User: The target is the sulfurtransferase TusE, from an unclassified Bacteroidota: MPTIKIENRVFEVDDEGFLIRPEIWDKEVARLFAKYDGIEEMNDKHWAVINTIRRNFEEKGNAPKIRDLCKATGLRLREIYELFPLGPARGACRVAGLPKTDGCI
The starting minibinder is: GAQASASSAWSRRARRRALRRYRLQQRQFLKENEALQIQYTRRMLRKTKNKSFRRLLRRALKSTLAKYRRNNQ

The two are predicted to dock like this:
């Protein structure tokens, strides 16, 4: 089983780094994954993106389309990349604890 | 009659134009995303020393570059 180690914790992840056990996700897990991606501290805009993604997943079973994410947060696509350097799918959706899906396109 | 037939044809043309515009906007948005992904993946590769992460980033970059070249030819 692929794993990654961030600080003192070890996480089971798939081949692209997405959580295999989504039930372990919480805000501290999100912070650790963000730090792994080079996001030292998450601000209110980071959390707005994460919360939008998780709400969409809880309600519809998938990540939002990128255009819908931009509309819901009021952020341009480049601004999402400034917040999450790996982008809306590999960056934001992964930090938000979603399983790998085609949803963030 | 003829008015109903012409109105229906106009409505179908308007719908086809709207769908084409939507599809074009979606393609343009996806191309922008691919370009940003390339740009920011390269920035991350310059910053990280983690060998496993670098390997994943290189694979992702190669795949994205191939898509980008195909979509822009």
């Amino acid at each position: 089983m692929p794993t990654i180690k961030i600080e003192n914790r070890v996480f089971e992840v798939d081949d692209e780094g997405f959580l295999i056990r989504p039930e372990i996700w919480d805000k501290e897990v999100a912070r650790l994954f963000a730090k792994y991606d080079g996001i030292e501290e998450m601000n209110d805009k980071h959390w707005a993106v994460i919360n939008t993604i998780r709400r969409n997943f809880e309600e519809k079973g998938n990540a939002p389309k990128i255009r819908d994410l931009c509309k819901a947060t009021g952020l341009r696509l480049r601004e999402i990349y400034e917040l999450f350097p790996l982008g809306p799918a590999r960056g934001a959706c992964r930090v938000a604890g979603l399983p790998k899906t085609d949803g963030c396109i | 009659g003829a008015q109903a037939s012409a109105s229906s044809a106009w409505s179908r043309r308007a719908r086809r134009r709207a769908l084409r515009r939507y599809r074009l906007q979606q393609r343009q948005f996806l191309k922008e995303n691919e370009a940003l992904q390339i740009q920011y993946t390269r920035r991350m590769l310059r910053k990280t020393k983690n060998k496993s992460f670098r390997r994943l980033l290189r694979r992702a970059l190669k795949s994205t570059l191939a898509k980008y070249r195909r979509n822009n030819q």
Where do they meet?

Expert: Mainly along the binder's first helix, which lies across the target's Ile66, Arg67, Leu77, Tyr81 and Glu82. The second helix touches the target's Leu86. All structures and binding effects here are computed, not measured.

User: Does editing the binder's asparagine 33 to serine lose affinity?

Expert: Yes, the predicted loss is large. Asn33 packs against the target's Leu77 and Tyr81 and hydrogen-bonds to Tyr81. Serine keeps only a backbone hydrogen bond, probably because it is too short. The starting design remains the running best.

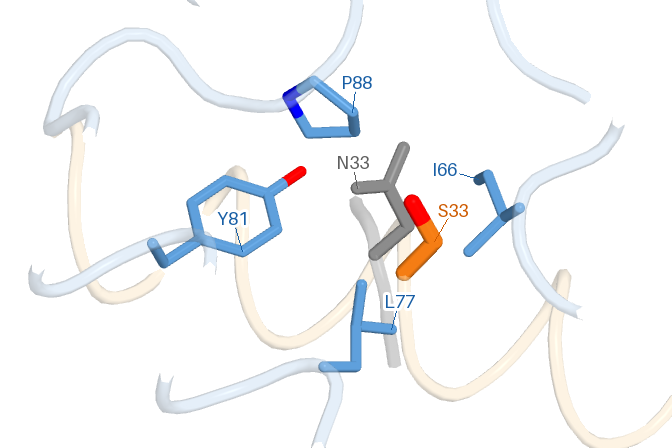
Asparagine 33 to serine near the target's Leu77 and Tyr81, with the old side chain gray, the new orange and target residues blue. Dashes in these pictures mark polar contacts in a single prediction; a bond that most other predictions lack is treated as absent in the text.

User: Suppose phenylalanine 29 becomes leucine. What happens to binding?

Expert: It is predicted to improve. Leucine keeps the packing against the target's Ile66, Arg67 and Leu77, giving up Cys70. The binder's Tyr22 and Gln26 gain hydrogen bonds to the target's Asp68 and Arg67 backbone, respectively, so the smaller side chain may let the helix settle closer. This becomes the running best.

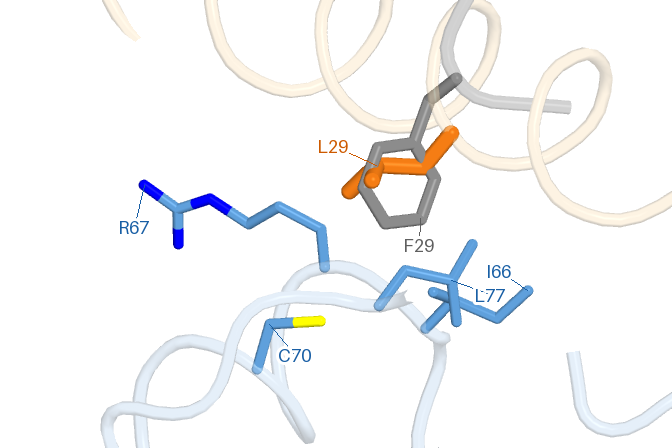
Phenylalanine 29 to leucine near the target's Ile66, Arg67, Cys70 and Leu77.

User: Would leucine 36 to lysine help or hurt?

Expert: Hurt badly, by the prediction. Leu36 nestles against the target's Leu77, Arg78 and Tyr81, whereas the lysine design has no reliable placement on the target. Losing leucine's nonpolar fit is the likely cause, perhaps worsened by a positive charge near Arg78.

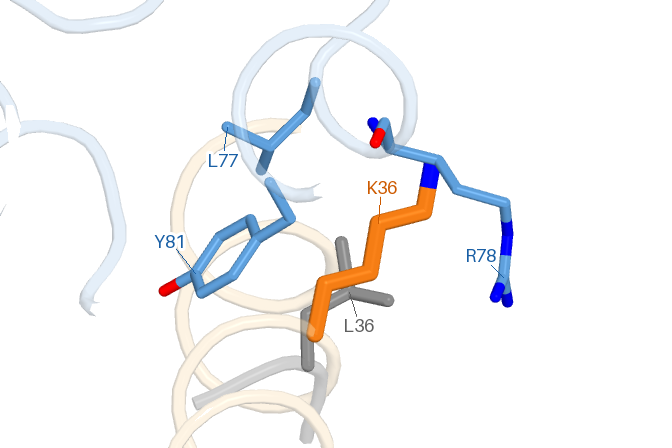
Leucine 36 to lysine, laid onto the earlier pose, near the target's Leu77, Arg78 and Tyr81.

User: What do glutamate 32 to tyrosine and glutamine 37 to arginine do to affinity?

Expert: They sharply reduce predicted affinity. Position 32 still touches the target's Leu77, and position 37 its Tyr81, so the contacts explain neither the loss nor which edit causes it.

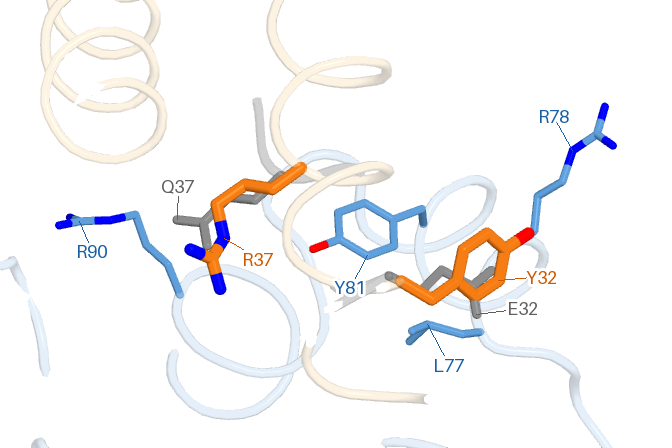
Glutamate 32 to tyrosine and glutamine 37 to arginine near the target's Leu77 and Tyr81.

User: Rate tyrosine 22 to aspartate plus glutamine 26 to aspartate as positive, negative or null.

Expert: Null, the prediction says. Both aspartates form salt bridges with the target's Arg67, and Asp26 also pairs with its Lys65. But hydrogen bonds to the target's Asp68 and Arg67 go, as does the binder's Leu29 contact with Leu77. Gains and losses seem to cancel, and the running best stands.

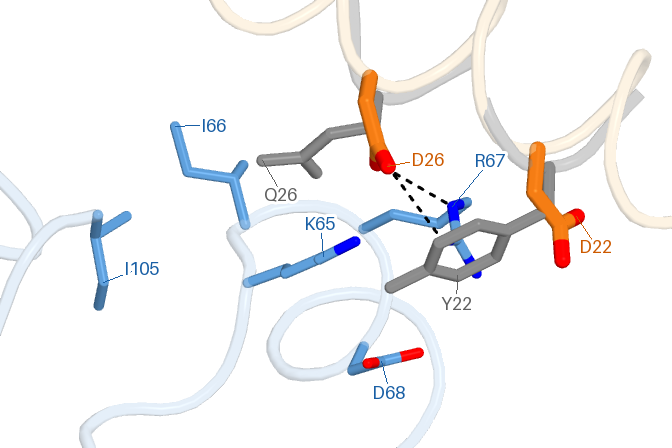
Tyrosine 22 and glutamine 26 to aspartate near the target's Lys65, Arg67 and Asp68.

User: Is tyrosine 22 to aspartate with tyrosine 40 to asparagine worse than the running best?

Expert: Yes, it is predicted to be worse. Asp22 again trades the target's Asp68 for a salt bridge with Arg67. Tyr40 covers the target's Tyr81 and Pro85, while asparagine reaches only Tyr81. Losing the ring may matter, though neither edit is tested alone.

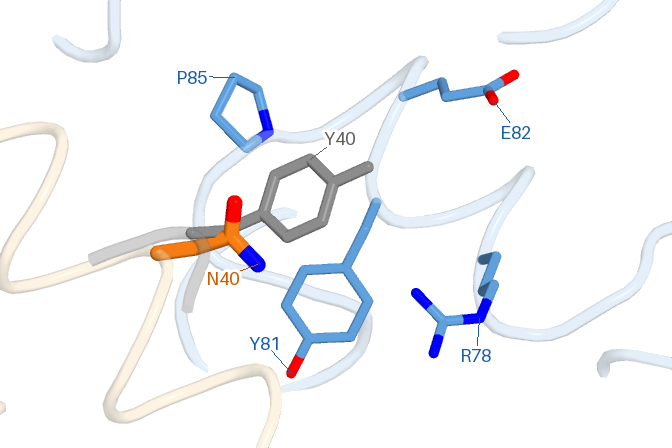
Tyrosine 40 to asparagine near the target's Tyr81 and Pro85.

User: Does leucine 36 to glutamate lose affinity?

Expert: Yes, heavily, in the model. No dependable pose replaces leucine's packing against the target's Leu77, Arg78 and Tyr81. Glutamate could in principle pair with Arg78, but with both charges faring badly, the spot appears to need a nonpolar side chain.

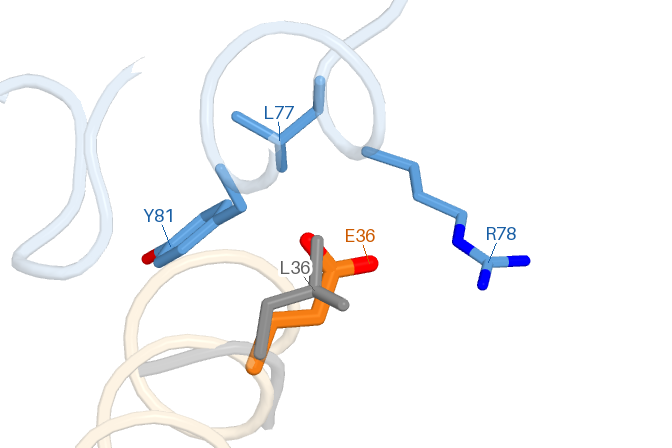
Leucine 36 to glutamate near the target's Leu77, Arg78 and Tyr81.

User: Suppose leucine 36 becomes alanine instead. What then?

Expert: Binding is expected to weaken greatly, and the pose is again uncertain. Alanine is nonpolar and suits helices, but its methyl group probably cannot fill the space leucine occupies against the target.

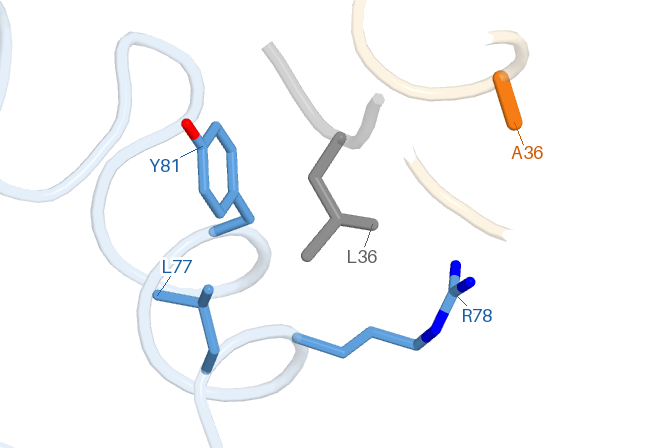
Leucine 36 to alanine, laid onto the earlier pose, near the target's Leu77, Arg78 and Tyr81.

User: Would glutamine 25 to asparagine with leucine 36 to isoleucine help or hurt?

Expert: Hurt, according to the prediction. Asn25 keeps the hydrogen bond to the target's Arg67 and adds packing there, while Ile36 touches the same target residues as leucine. The contacts don't account for the drop. Isoleucine branches close to the backbone and may fit less well, but either edit could be responsible.

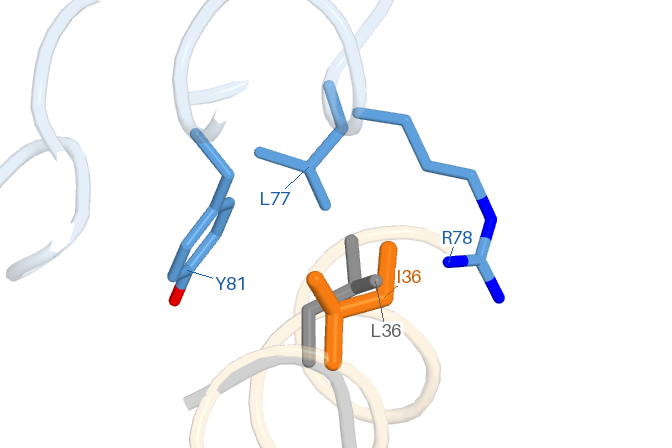
Leucine 36 to isoleucine near the target's Leu77, Arg78 and Tyr81.

User: What does glutamine 26 to asparagine do to affinity?

Expert: It reduces the computed affinity. Gln26 lies against the target's Arg67 and hydrogen-bonds to its backbone, while asparagine only grazes the area. The binder's Tyr22 and Leu29 also lose some packing. Asparagine is one carbon shorter and, unlike aspartate, has no charge that might compensate.

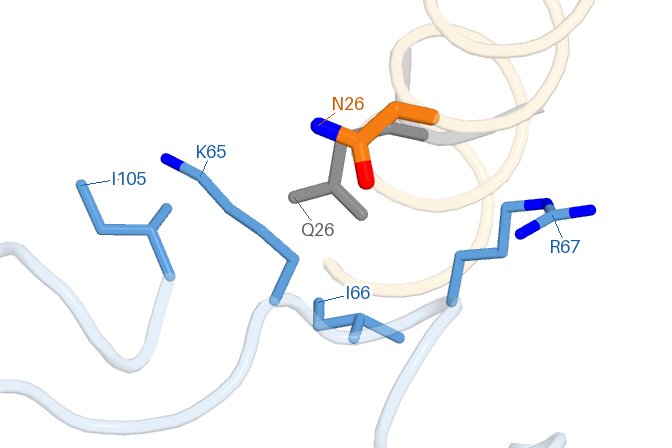
Glutamine 26 to asparagine near the target's Lys65, Ile66 and Arg67.

User: How do you rate asparagine 33 to histidine with leucine 56 to valine?

Expert: Strongly negative, as predicted. His33 keeps the hydrogen bonding to the target's Tyr81 but leaves its Leu77. On the binder's second helix, Val56 loses leucine's contact with the target's Arg90, and elsewhere the binder's Gln26 stops packing against Arg67. The blame cannot be divided between the edits.

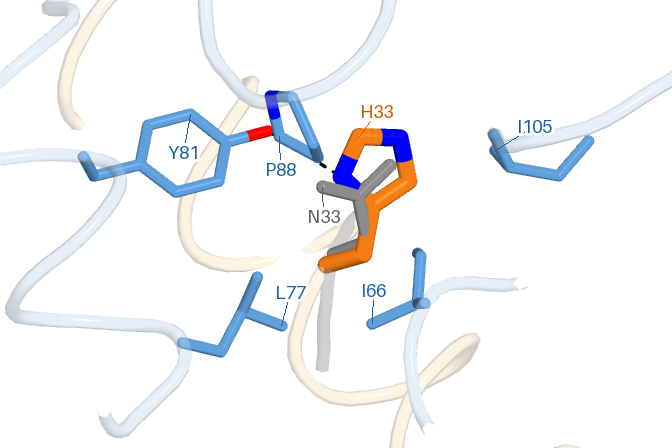
Asparagine 33 to histidine near the target's Ile66, Leu77, Tyr81 and Pro88.

User: Is serine 52 to threonine with phenylalanine 53 to arginine worse than the running best?

Expert: No, it is predicted to be equivalent, and the running best stays. Position 52 only brushes the target either way. Arg53 gives up phenylalanine's contact with the target's Leu86, but stays against Tyr36 and Asp37 and hydrogen-bonds to the Tyr36 backbone. The binder's Arg59 also reaches the target's Asp15. It looks like an even trade.

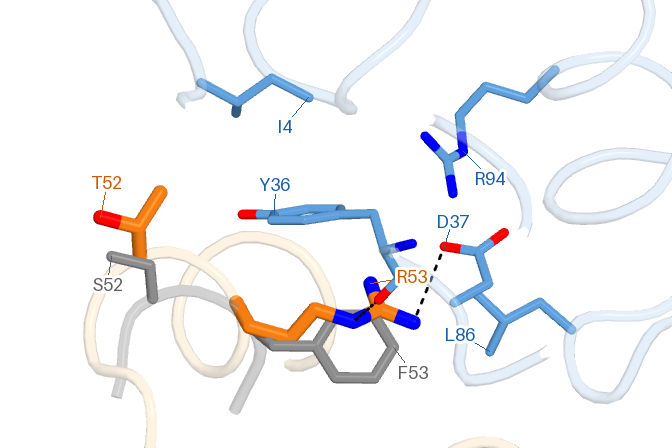
Serine 52 to threonine and phenylalanine 53 to arginine near the target's Tyr36, Asp37 and Leu86.

User: Does leucine 30 to aspartate lose affinity?

Expert: Yes, a loss is predicted. Leu30 lightly touches the target's Ile66 and Ile105, and aspartate skims only Ile66. So little contact explains little, though a charge beside nonpolar residues may be costly, and aspartate is poor at sustaining helices.

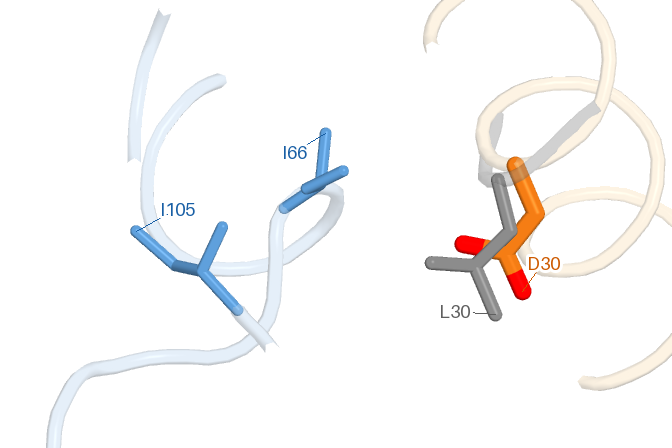
Leucine 30 to aspartate near the target's Ile66 and Ile105.

User: Suppose tyrosine 22 and glutamine 26 both become tryptophan. What happens?

Expert: Binding is expected to weaken. Trp22 loses the hydrogen bond to the target's Asp68 and hardly meets Arg67, while Trp26 makes no lasting contact. The binder's Gln25 loses its bond to Arg67 too. This charged patch seems to prefer well-placed polar groups to bulk.

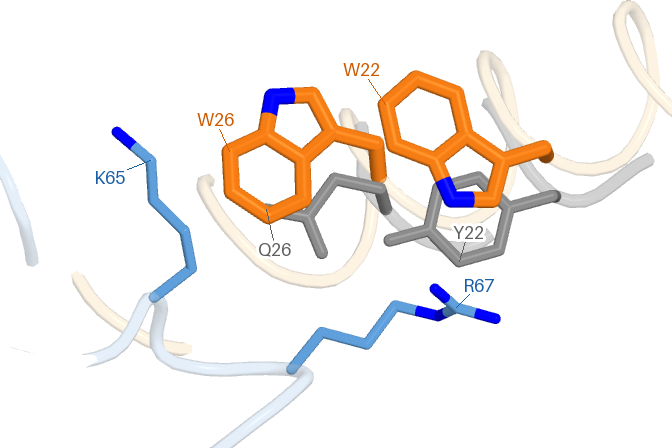
Tyrosine 22 and glutamine 26 to tryptophan near the target's Lys65 and Arg67, with the old binder laid onto the new pose.

User: Would asparagine 33 to aspartate help or hurt?

Expert: Neither, in the prediction, so asparagine stays. Aspartate keeps the hydrogen bonding to the target's Tyr81 and the packing against Ile66, Tyr81 and Pro88, though it loses Leu77. Its nearly identical shape probably preserves what serine cannot.

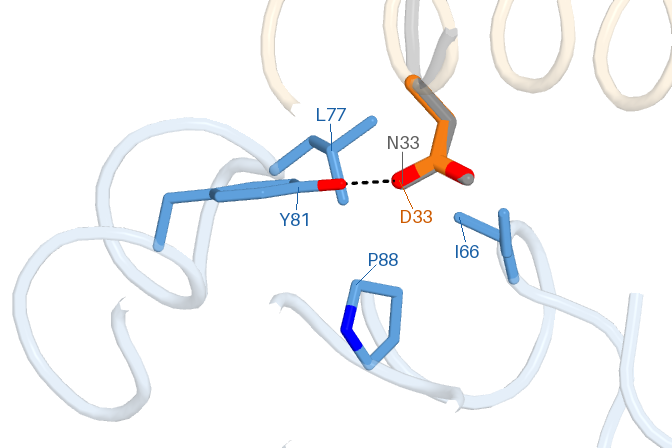
Asparagine 33 to aspartate near the target's Ile66, Leu77, Tyr81 and Pro88.

User: What do alanine 60 to tryptophan and serine 63 to glutamate do to affinity?

Expert: They raise predicted affinity. The original second-helix residues scarcely reach the target. Trp60 now packs against the target's Glu16, Leu86 and Arg90 and hydrogen-bonds to Glu16. Glu63 forms a salt bridge with Arg90, despite sitting near the like-charged Glu16. The binder's Arg59 and Thr64 also engage the target's Asp15 and Arg90, respectively. The wider interface probably explains the gain, though neither edit can be credited alone. Both join Leu29 in the running best.

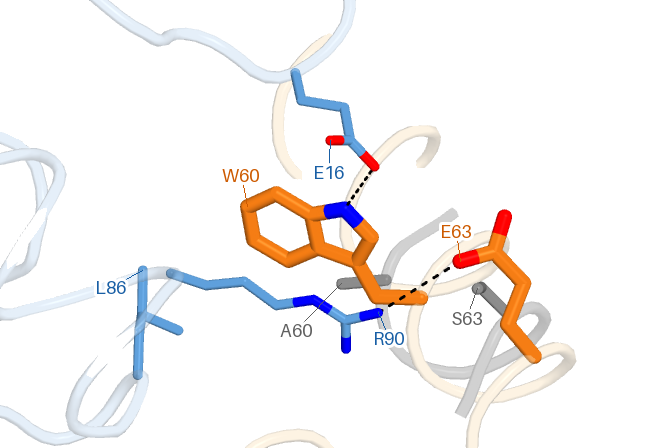
Alanine 60 to tryptophan and serine 63 to glutamate near the target's Glu16, Leu86 and Arg90.

User: Rate leucine 30 to valine with asparagine 50 to aspartate.

Expert: Null, by the model, so neither is kept. Valine loosens leucine's contact with the target's Ile105 but stays nonpolar, which may be enough. Position 50, in the binder's loop, only skirts the target's Tyr36 before and after.

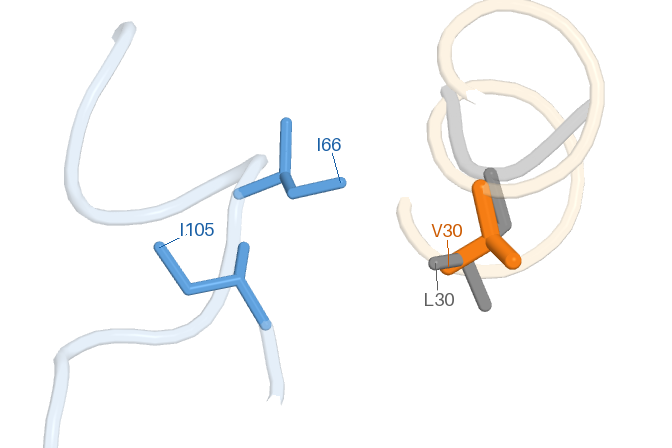
Leucine 30 to valine near the target's Ile66 and Ile105.

User: Is glutamine 25 to aspartate worse than the running best?

Expert: No, it is predicted to be about equal, and glutamine stays. Aspartate loses the hydrogen bond to the target's Arg67 without forming a salt bridge, which suggests that bond contributes little.

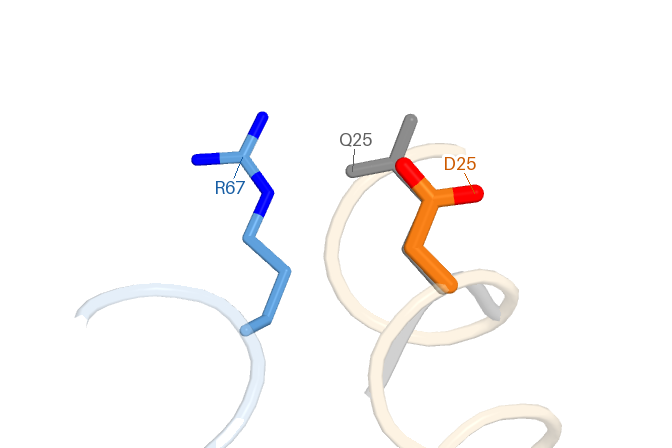
Glutamine 25 to aspartate near the target's Arg67.

User: With Trp60 and Glu63 present, does asparagine 33 to aspartate lose affinity?

Expert: No, predicted affinity is preserved. Aspartate again holds the target's Tyr81 and Ile66 while releasing Leu77, and the binder's Gln37 gains contacts with the target's Tyr81 and Arg90. With no net benefit, the running best stands.

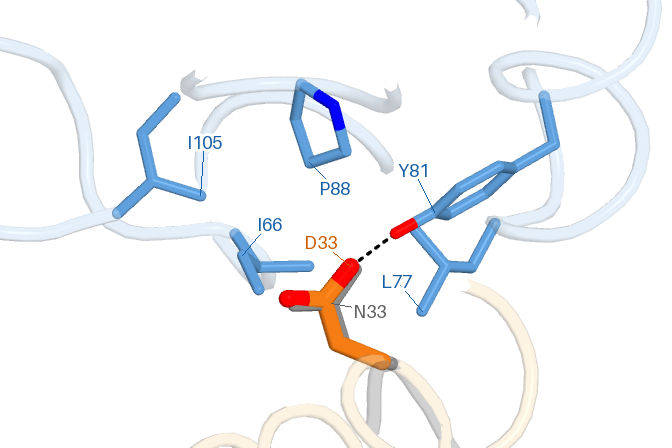
Asparagine 33 to aspartate near the target's Ile66, Leu77 and Tyr81.

User: Which design is best overall?

Expert: The one carrying phenylalanine 29 to leucine, alanine 60 to tryptophan and serine 63 to glutamate. It is predicted to bind far better than the start, with a confidently modelled interface.
Its sequence is: GAQASASSAWSRRARRRALRRYRLQQRQLLKENEALQIQYTRRMLRKTKNKSFRRLLRRWLKETLAKYRRNNQ

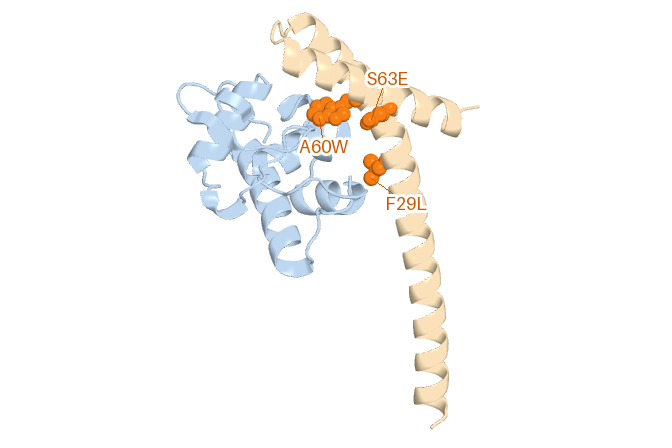
The final complex, with the target pale blue, the binder pale orange and side chains that differ from the start as orange spheres.

User: What does this target want from a binder?

Expert: The predictions favor a first helix anchored on the target's Leu77 and Tyr81, with leucine at binder positions 29 and 36 and asparagine or aspartate at 33. Keeping Tyr40 over the target's Pro85 and a nonpolar residue at 30 also looks sensible. Near the target's Lys65, Arg67 and Asp68, they favor polar partners at 22 and 26, either tyrosine and glutamine or two aspartates. On the second helix, they favor Trp60 with Glu63, facing the target's Glu16, Leu86 and Arg90.

They most strongly disfavor a charged or tiny residue at 36, serine at 33, and the pairs Tyr32 with Arg37 and His33 with Val56. Asparagine at 26, aspartate at 30 and tryptophans at both 22 and 26 are also predicted to weaken binding.